A phenylalanine on one of the target's loops, just beyond a helix, gathers side chains from across the binder's β-sheet. The target is a protein-disulfide reductase DsbD N-terminal domain-containing protein from Massilia, and its partner is a 77-residue minibinder. All structures and binding effects described here are predicted, and none has been measured.

Target sequence: MPKKSSFKYIFLLAVSVGLLPNSLAHASTSAAIQQKISTLFSNANEDELLEPEKAFKSRISATGAGLLVDLVPAKGYYLYKDKIRFALKDAKGVIIGAINLPKGEIKMDATFGKMEVYRYPVQVNIALERMATTRTITVVTSYQGCHEKTGVCYPPVVTSEKVLLPKK

Starting binder: NFDPNVQIKIVPVKDEDGNLQFIVRAKSKKGAYYFLVHEDLRIEVLQKTGDLTEEERERYERYALEFVRERLRRERQ

A model of the two together, with the target as the first chain:
Amino acid sequence: MPKKSSFKYIFLLAVSVGLLPNSLAHASTSAAIQQKISTLFSNANEDELLEPEKAFKSRISATGAGLLVDLVPAKGYYLYKDKIRFALKDAKGVIIGAINLPKGEIKMDATFGKMEVYRYPVQVNIALERMATTRTITVVTSYQGCHEKTGVCYPPVVTSEKVLLPKK
Amino acid sequence: NFDPNVQIKIVPVKDEDGNLQFIVRAKSKKGAYYFLVHEDLRIEVLQKTGDLTEEERERYERYALEFVRERLRRERQ
């Protein structure tokens, strides 16, 4: 009889091993990702995270030329310069002119790559062009930041604030 | 149903072929949602805990996609 009878057992072993090639490959990929999750998403120092309103504060003042906006990240937090936005509501005859954002610091951010950030209080001067006697406007401010040590980012903060402008 | 205090962490990783991907954790008081954003922006669910609704998970996916799109744009510049 042929010496090939032992190859039937080899074929059965190969079929058993080969029956799950995609499942084994997929499981290995998922297991590698799960190990990265446990390593990359440690909860260390996350119990120290501030509430959003304490992590980032904003204040708006009227000036002769327009507005001064103070944006203040708490210690250990930073704001993305490119995420700072301003708009007006209820501002008939009043439009935003020049917006002067100071130079920030360059950060190699794991999430965004190379970004300009503010780790310290920042003052933003906003010129207003006033073509009417409107004195009360609503200023909408948007900004976003993260906690440096943990890499945890907060949702964008959007505030609305009524501002009384000086007499023209 | 919305939690304004959701905490997002996005970590870039490479797959076995060297393609850039992003593992995302969206964490709130109601639970945690882990998902993978592929280079082509396809979402793959990795892990879910707690009582997050489908609407909440979709919102967190859109939020993460904003970050990832911007990052990929910067990589090509």

The binder's first strand pairs with the target through backbone hydrogen bonding between its Ile8 and target Cys153. Binder Lys9, Val11, Ile23, Arg25 and Tyr34 surround the phenylalanine, target Phe41, while the binder's helix lays Phe67 and Arg71 against target Phe112. Each round makes one swap in the parent sequence, the best binder so far.

Round 1 is Val13Asp, at a first-strand valine that only grazes target Lys36 and Leu40. Carrying Val13Asp, the binder is predicted to attach with about equal firmness, and the parent sequence stands. The aspartate forms a salt bridge with target Lys36, and binder Arg74 gains one with target Asp82. However, hydrogen bonds from binder Arg25 to target Asn43 and from binder Arg71 to the backbone of target Thr111 disappear, so gains and losses may cancel.

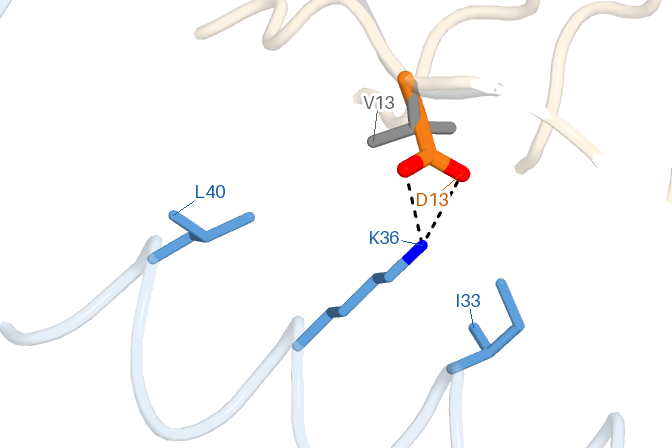
Val13Asp, with the old side chain gray, the new one orange, and target Ile33, Lys36 and Leu40 blue. Here and below, any dashes link polar atoms that lie close in one sampled model; the text counts only contacts that most of the models share.

Round 2, Lys14Glu, reverses the charge of the next residue, which has no steady hold on the target. In predicted binding, the variant is greatly improved, and it becomes the parent sequence. The glutamate merely brushes target Lys8, but the pose shifts: binder Phe2 settles on target Pro155 and Pro156, and binder Pro4 on target Pro52, while binder Val6 leaves target Pro155. Relief of repulsion between lysines may contribute, as may the new seating.

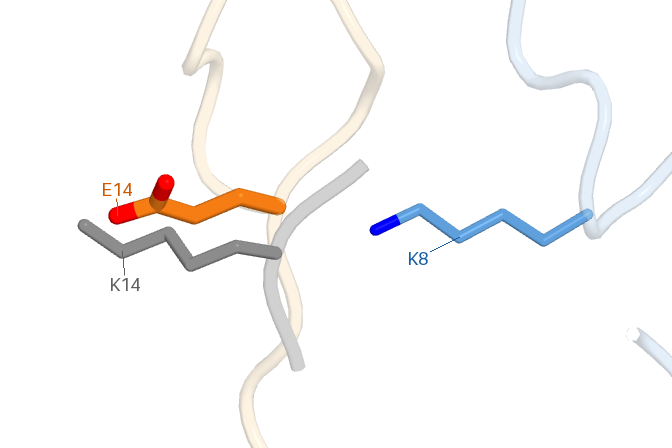
Lys14Glu, shown with target Lys8.

Round 3, Phe2Asn, replaces the loop ring that now lies on target Pro155 and Pro156. The swap leaves a much weaker binder in the prediction and is dropped. Asparagine finds no steady partner, and binder Pro4 parts from target Pro52. Aromatic rings stack well on prolines, so the lost packing may matter in this parent sequence, although contacts also rearrange elsewhere.

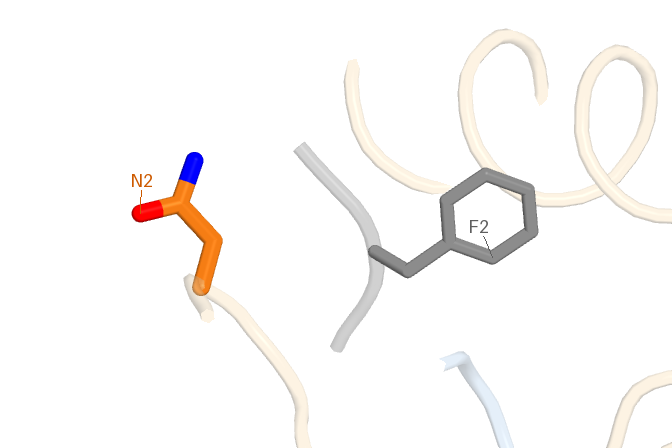
Phe2Asn, with the old binder laid onto the new pose and no target residue near enough to draw.

Round 4 is Ala32Ser, at a third-strand position without lasting target contact. With this swap, the binder is expected to attach far less firmly, so alanine stays. Serine does not engage the target either, yet binder Pro4 and Asn5 lose target Pro52, and binder Ile10 loses target Thr111. The effect appears indirect, and local contacts do not explain it.

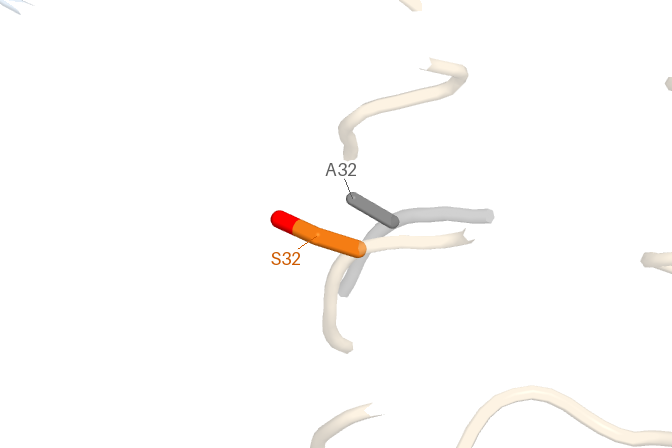
Ala32Ser, with no target residue close enough to show.

Round 5, Lys9Glu, alters a first-strand lysine that rests on target Phe41 and Val152 and hydrogen-bonds to the backbone of target Thr150. Binding-wise, the variant is predicted to be severely impaired, and it is set aside. No reliable pose emerges, so its contacts are unknown. Glutamate is shorter and cannot donate a hydrogen bond to a backbone carbonyl, which plausibly accounts for the loss.

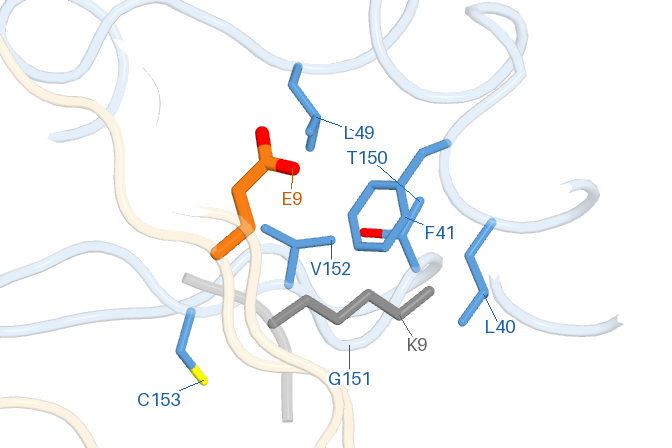
Lys9Glu, with target residues including Phe41, Thr150 and Val152.

Round 6, Glu75Met, concerns a helix residue with no stable partner on the target. The swap yields a stronger predicted binder and joins the parent sequence. Methionine also makes no steady contact, and binder Val13 slips off target Lys36. Nothing in these contacts explains the gain.

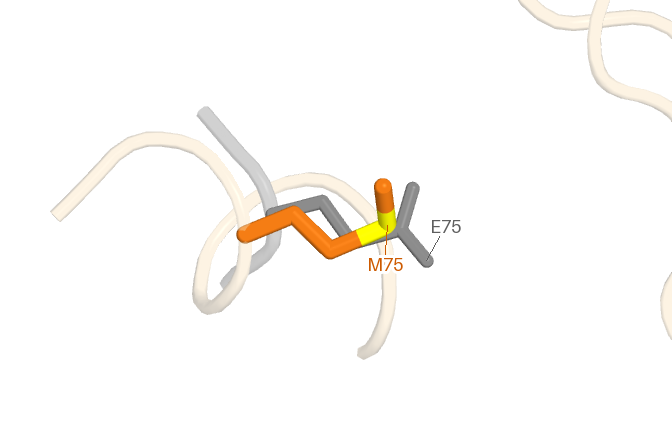
Glu75Met, with no target residue within drawing range.

Round 7 is Arg25Lys. This second-strand arginine lies against target Phe41, hydrogen-bonds to target Asn43 and forms a salt bridge with target Glu46. Carrying lysine, the binder is modelled as attaching less firmly, and arginine is retained. The packing and salt bridge survive, but the hydrogen bond does not. Arginine's broad, flat head may fit these neighbours better; the bond alone is an incomplete explanation, since it also vanishes in round 1 without net cost.

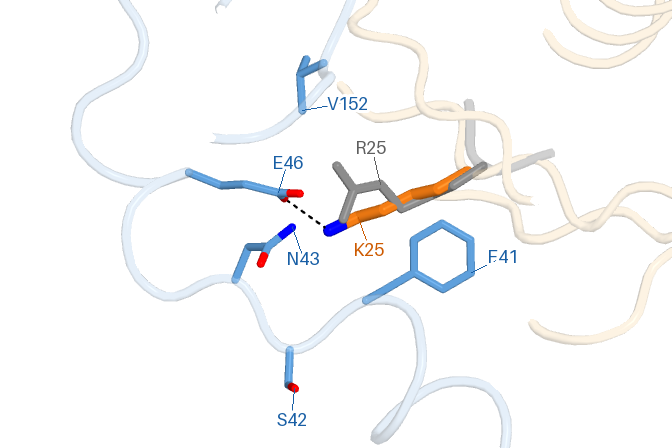
Arg25Lys, with target residues including Phe41, Asn43 and Glu46.

Round 8, Arg71Thr, changes a helix arginine that hydrogen-bonds to the backbone of target Ala110 and Thr111 and leans on target Thr111 and Phe112. Computed binding is greatly impaired, and the swap is discarded. Threonine only skims target Thr111 and Phe112, without the hydrogen bonds. It is probably too short to reach the loop's carbonyls.

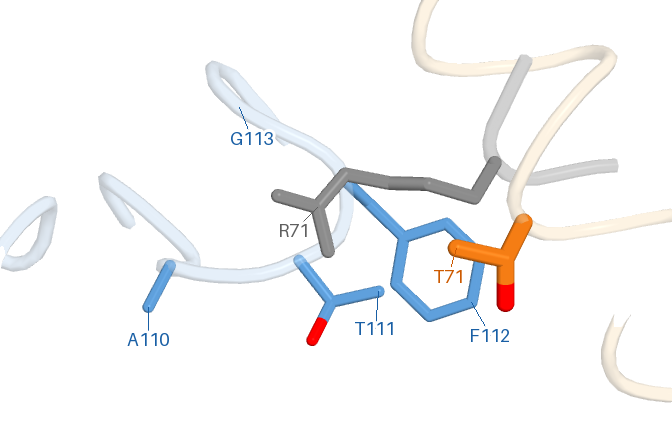
Arg71Thr beside target Ala110, Thr111, Phe112 and Gly113.

Round 9 is Gln7Asp, where the first strand touches target Val152. The swap leaves a far weaker predicted binder and is not kept. Aspartate still touches that valine, while binder Glu70 loses its packing against target Lys83. The contacts change little for so large an effect, but holding a charge against a nonpolar surface may carry a desolvation cost.

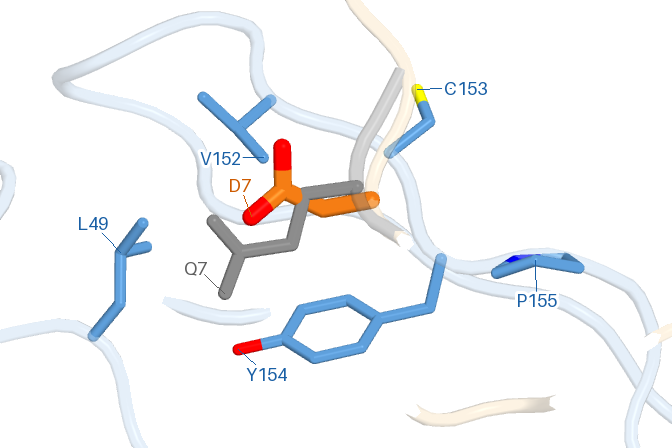
Gln7Asp, with target residues including Leu49, Val152 and Cys153.

Round 10, Pro4Val, replaces a loop proline that sits on target Pro52. With valine, the binder is expected to attach less firmly, so proline remains. Valine keeps that contact and adds target Val157. Proline's restraint of the backbone may be worth more than the extra packing.

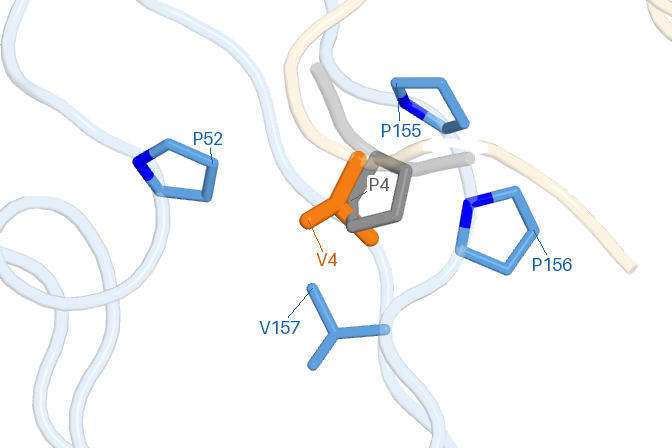
Pro4Val among target Pro52, Pro155, Pro156 and Val157.

Round 11, Arg71Glu, returns to the arginine that bonds to the backbone of target Ala110 and Thr111 and lies against target Phe112. In binding terms, the variant is predicted to be heavily impaired, and the parent sequence is unchanged. Glutamate touches target Phe112 but makes neither hydrogen bond, and binder Phe67 loses target Thr111 and Phe112. Together with the threonine variant, this suggests that the loop calls for a long hydrogen-bond donor.

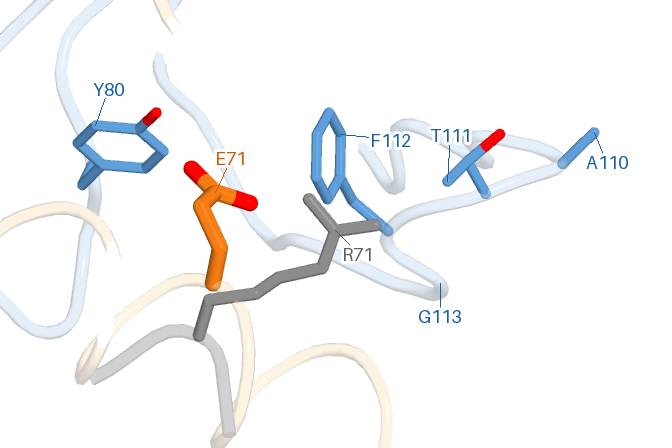
Arg71Glu, with target residues including Ala110, Thr111 and Phe112.

Round 12 is Glu16Ala, at a loop position with no persistent target contact. The swap leaves an about equally good binder by prediction and is not adopted. Alanine likewise finds no partner. Binder Tyr63 loses its packing on target Pro155, and binder Glu70 its packing on target Lys83, apparently at little cost.

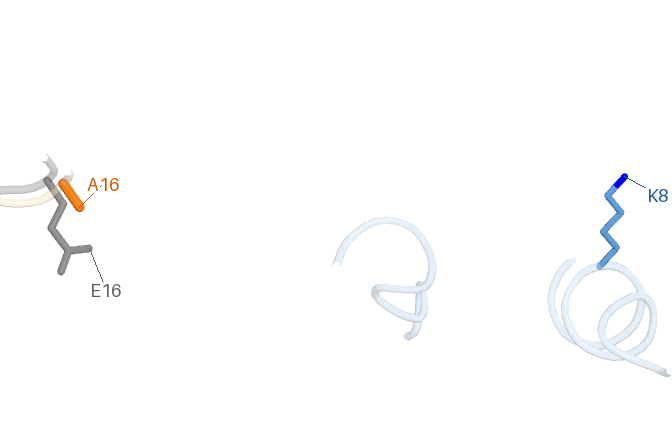
Glu16Ala, shown with target Lys8.

Round 13, Lys27Arg, changes a second-strand lysine that hydrogen-bonds to target Asn43 and pairs with the charge of target Glu46. Carrying arginine, the binder is predicted to attach about as firmly, and lysine stays. Both interactions persist, and binder Gln7 picks up target Leu49. Either long, positive side chain seems to serve here.

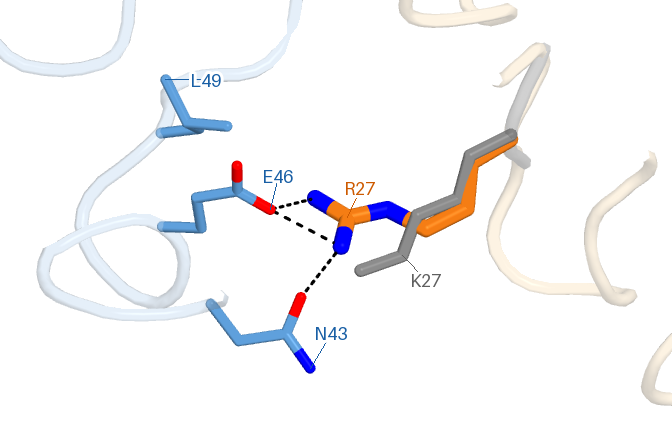
Lys27Arg beside target Asn43, Glu46 and Leu49.

Round 14, Leu36Ile, alters a third-strand leucine that does not steadily touch the target. Modelled binding is sharply impaired, and the swap is rejected. Isoleucine makes no steady contact either, but binder Pro4 loses target Pro52, binder Val11 loses target Leu40, and binder Lys29 loses a salt bridge with target Glu51. Branching closer to the backbone may disturb the binder's own packing and thus its seating.

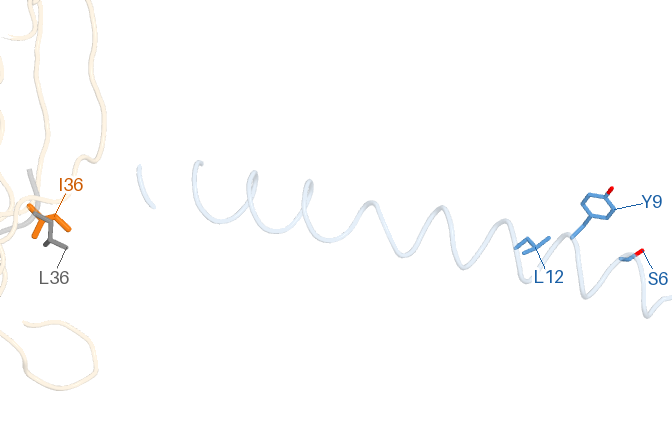
Leu36Ile, shown with target Ser6, Tyr9 and Leu12.

Round 15 applies Phe2Asn to the parent sequence that now includes Glu75Met, again replacing a ring that rests on target Pro155 and Pro156. The swap leaves a stronger predicted binder and is kept. Asparagine only grazes target Val158, but binder Pro4 and Val6 now meet target Pro155, and binder Gln7 meets target Leu49. These neighbours may compensate for the ring. Why the same swap fares so much worse in round 3 is unclear from the contacts: the parent sequences differ only at position 75, so the reversal may reflect either context or variability in the prediction.

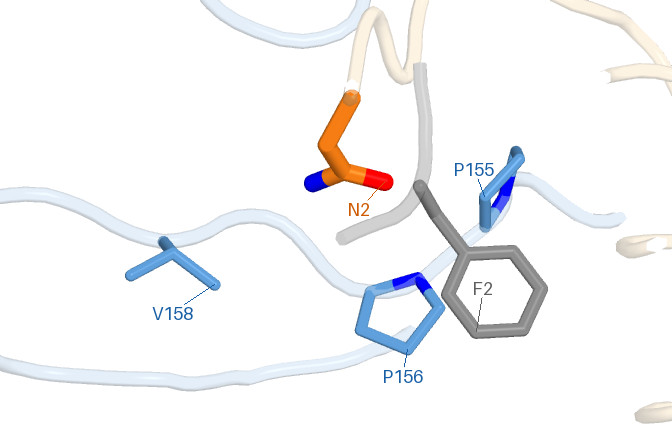
Phe2Asn, shown with target Pro155, Pro156 and Val158.

The best design overall is Phe2Asn+Lys14Glu+Glu75Met. It is predicted to bind far better than the starting binder, and its interface is modelled with confidence.

Final binder: NNDPNVQIKIVPVEDEDGNLQFIVRAKSKKGAYYFLVHEDLRIEVLQKTGDLTEEERERYERYALEFVRERLRRMRQ

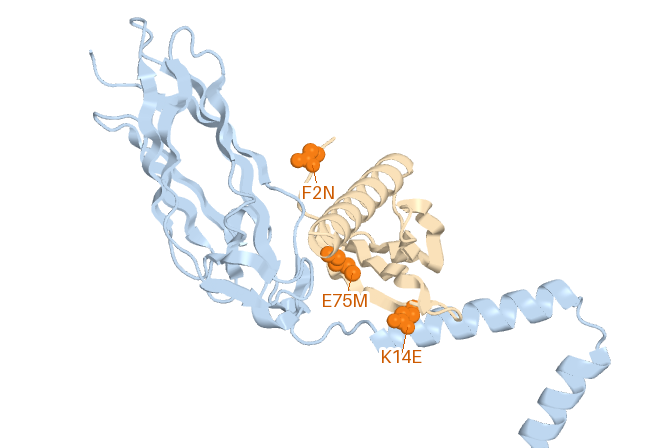
The whole final complex, with the target pale blue, the binder pale orange and the side chains of Phe2Asn+Lys14Glu+Glu75Met as orange spheres.

The predictions favor a binder that pairs its backbone with target Cys153 at position 8, covers target Phe41 with nonpolar side chains at 11 and 23 and an aromatic one at 34, and sets Phe67 against target Phe112 and Pro155. These features come from the modelled structure and are untested by swaps. The swaps point to long, positive hydrogen-bond donors around that core: binder Lys9 for the backbone of target Thr150, binder Arg71 for the backbone of target Ala110 and Thr111, and binder Arg25, with lysine or arginine at 27, for target Glu46.

Elsewhere in the binder, the predictions prefer proline to valine at 4, glutamate to lysine at 14 and methionine to glutamate at 75, while the preference at 2 is unsettled. They disfavor the acidic replacements at 7, 9 and 71 and a short side chain at 71. They also argue for leaving binder Ala32 and Leu36 alone, since even modest swaps there carry large predicted costs without any steady contact with the target.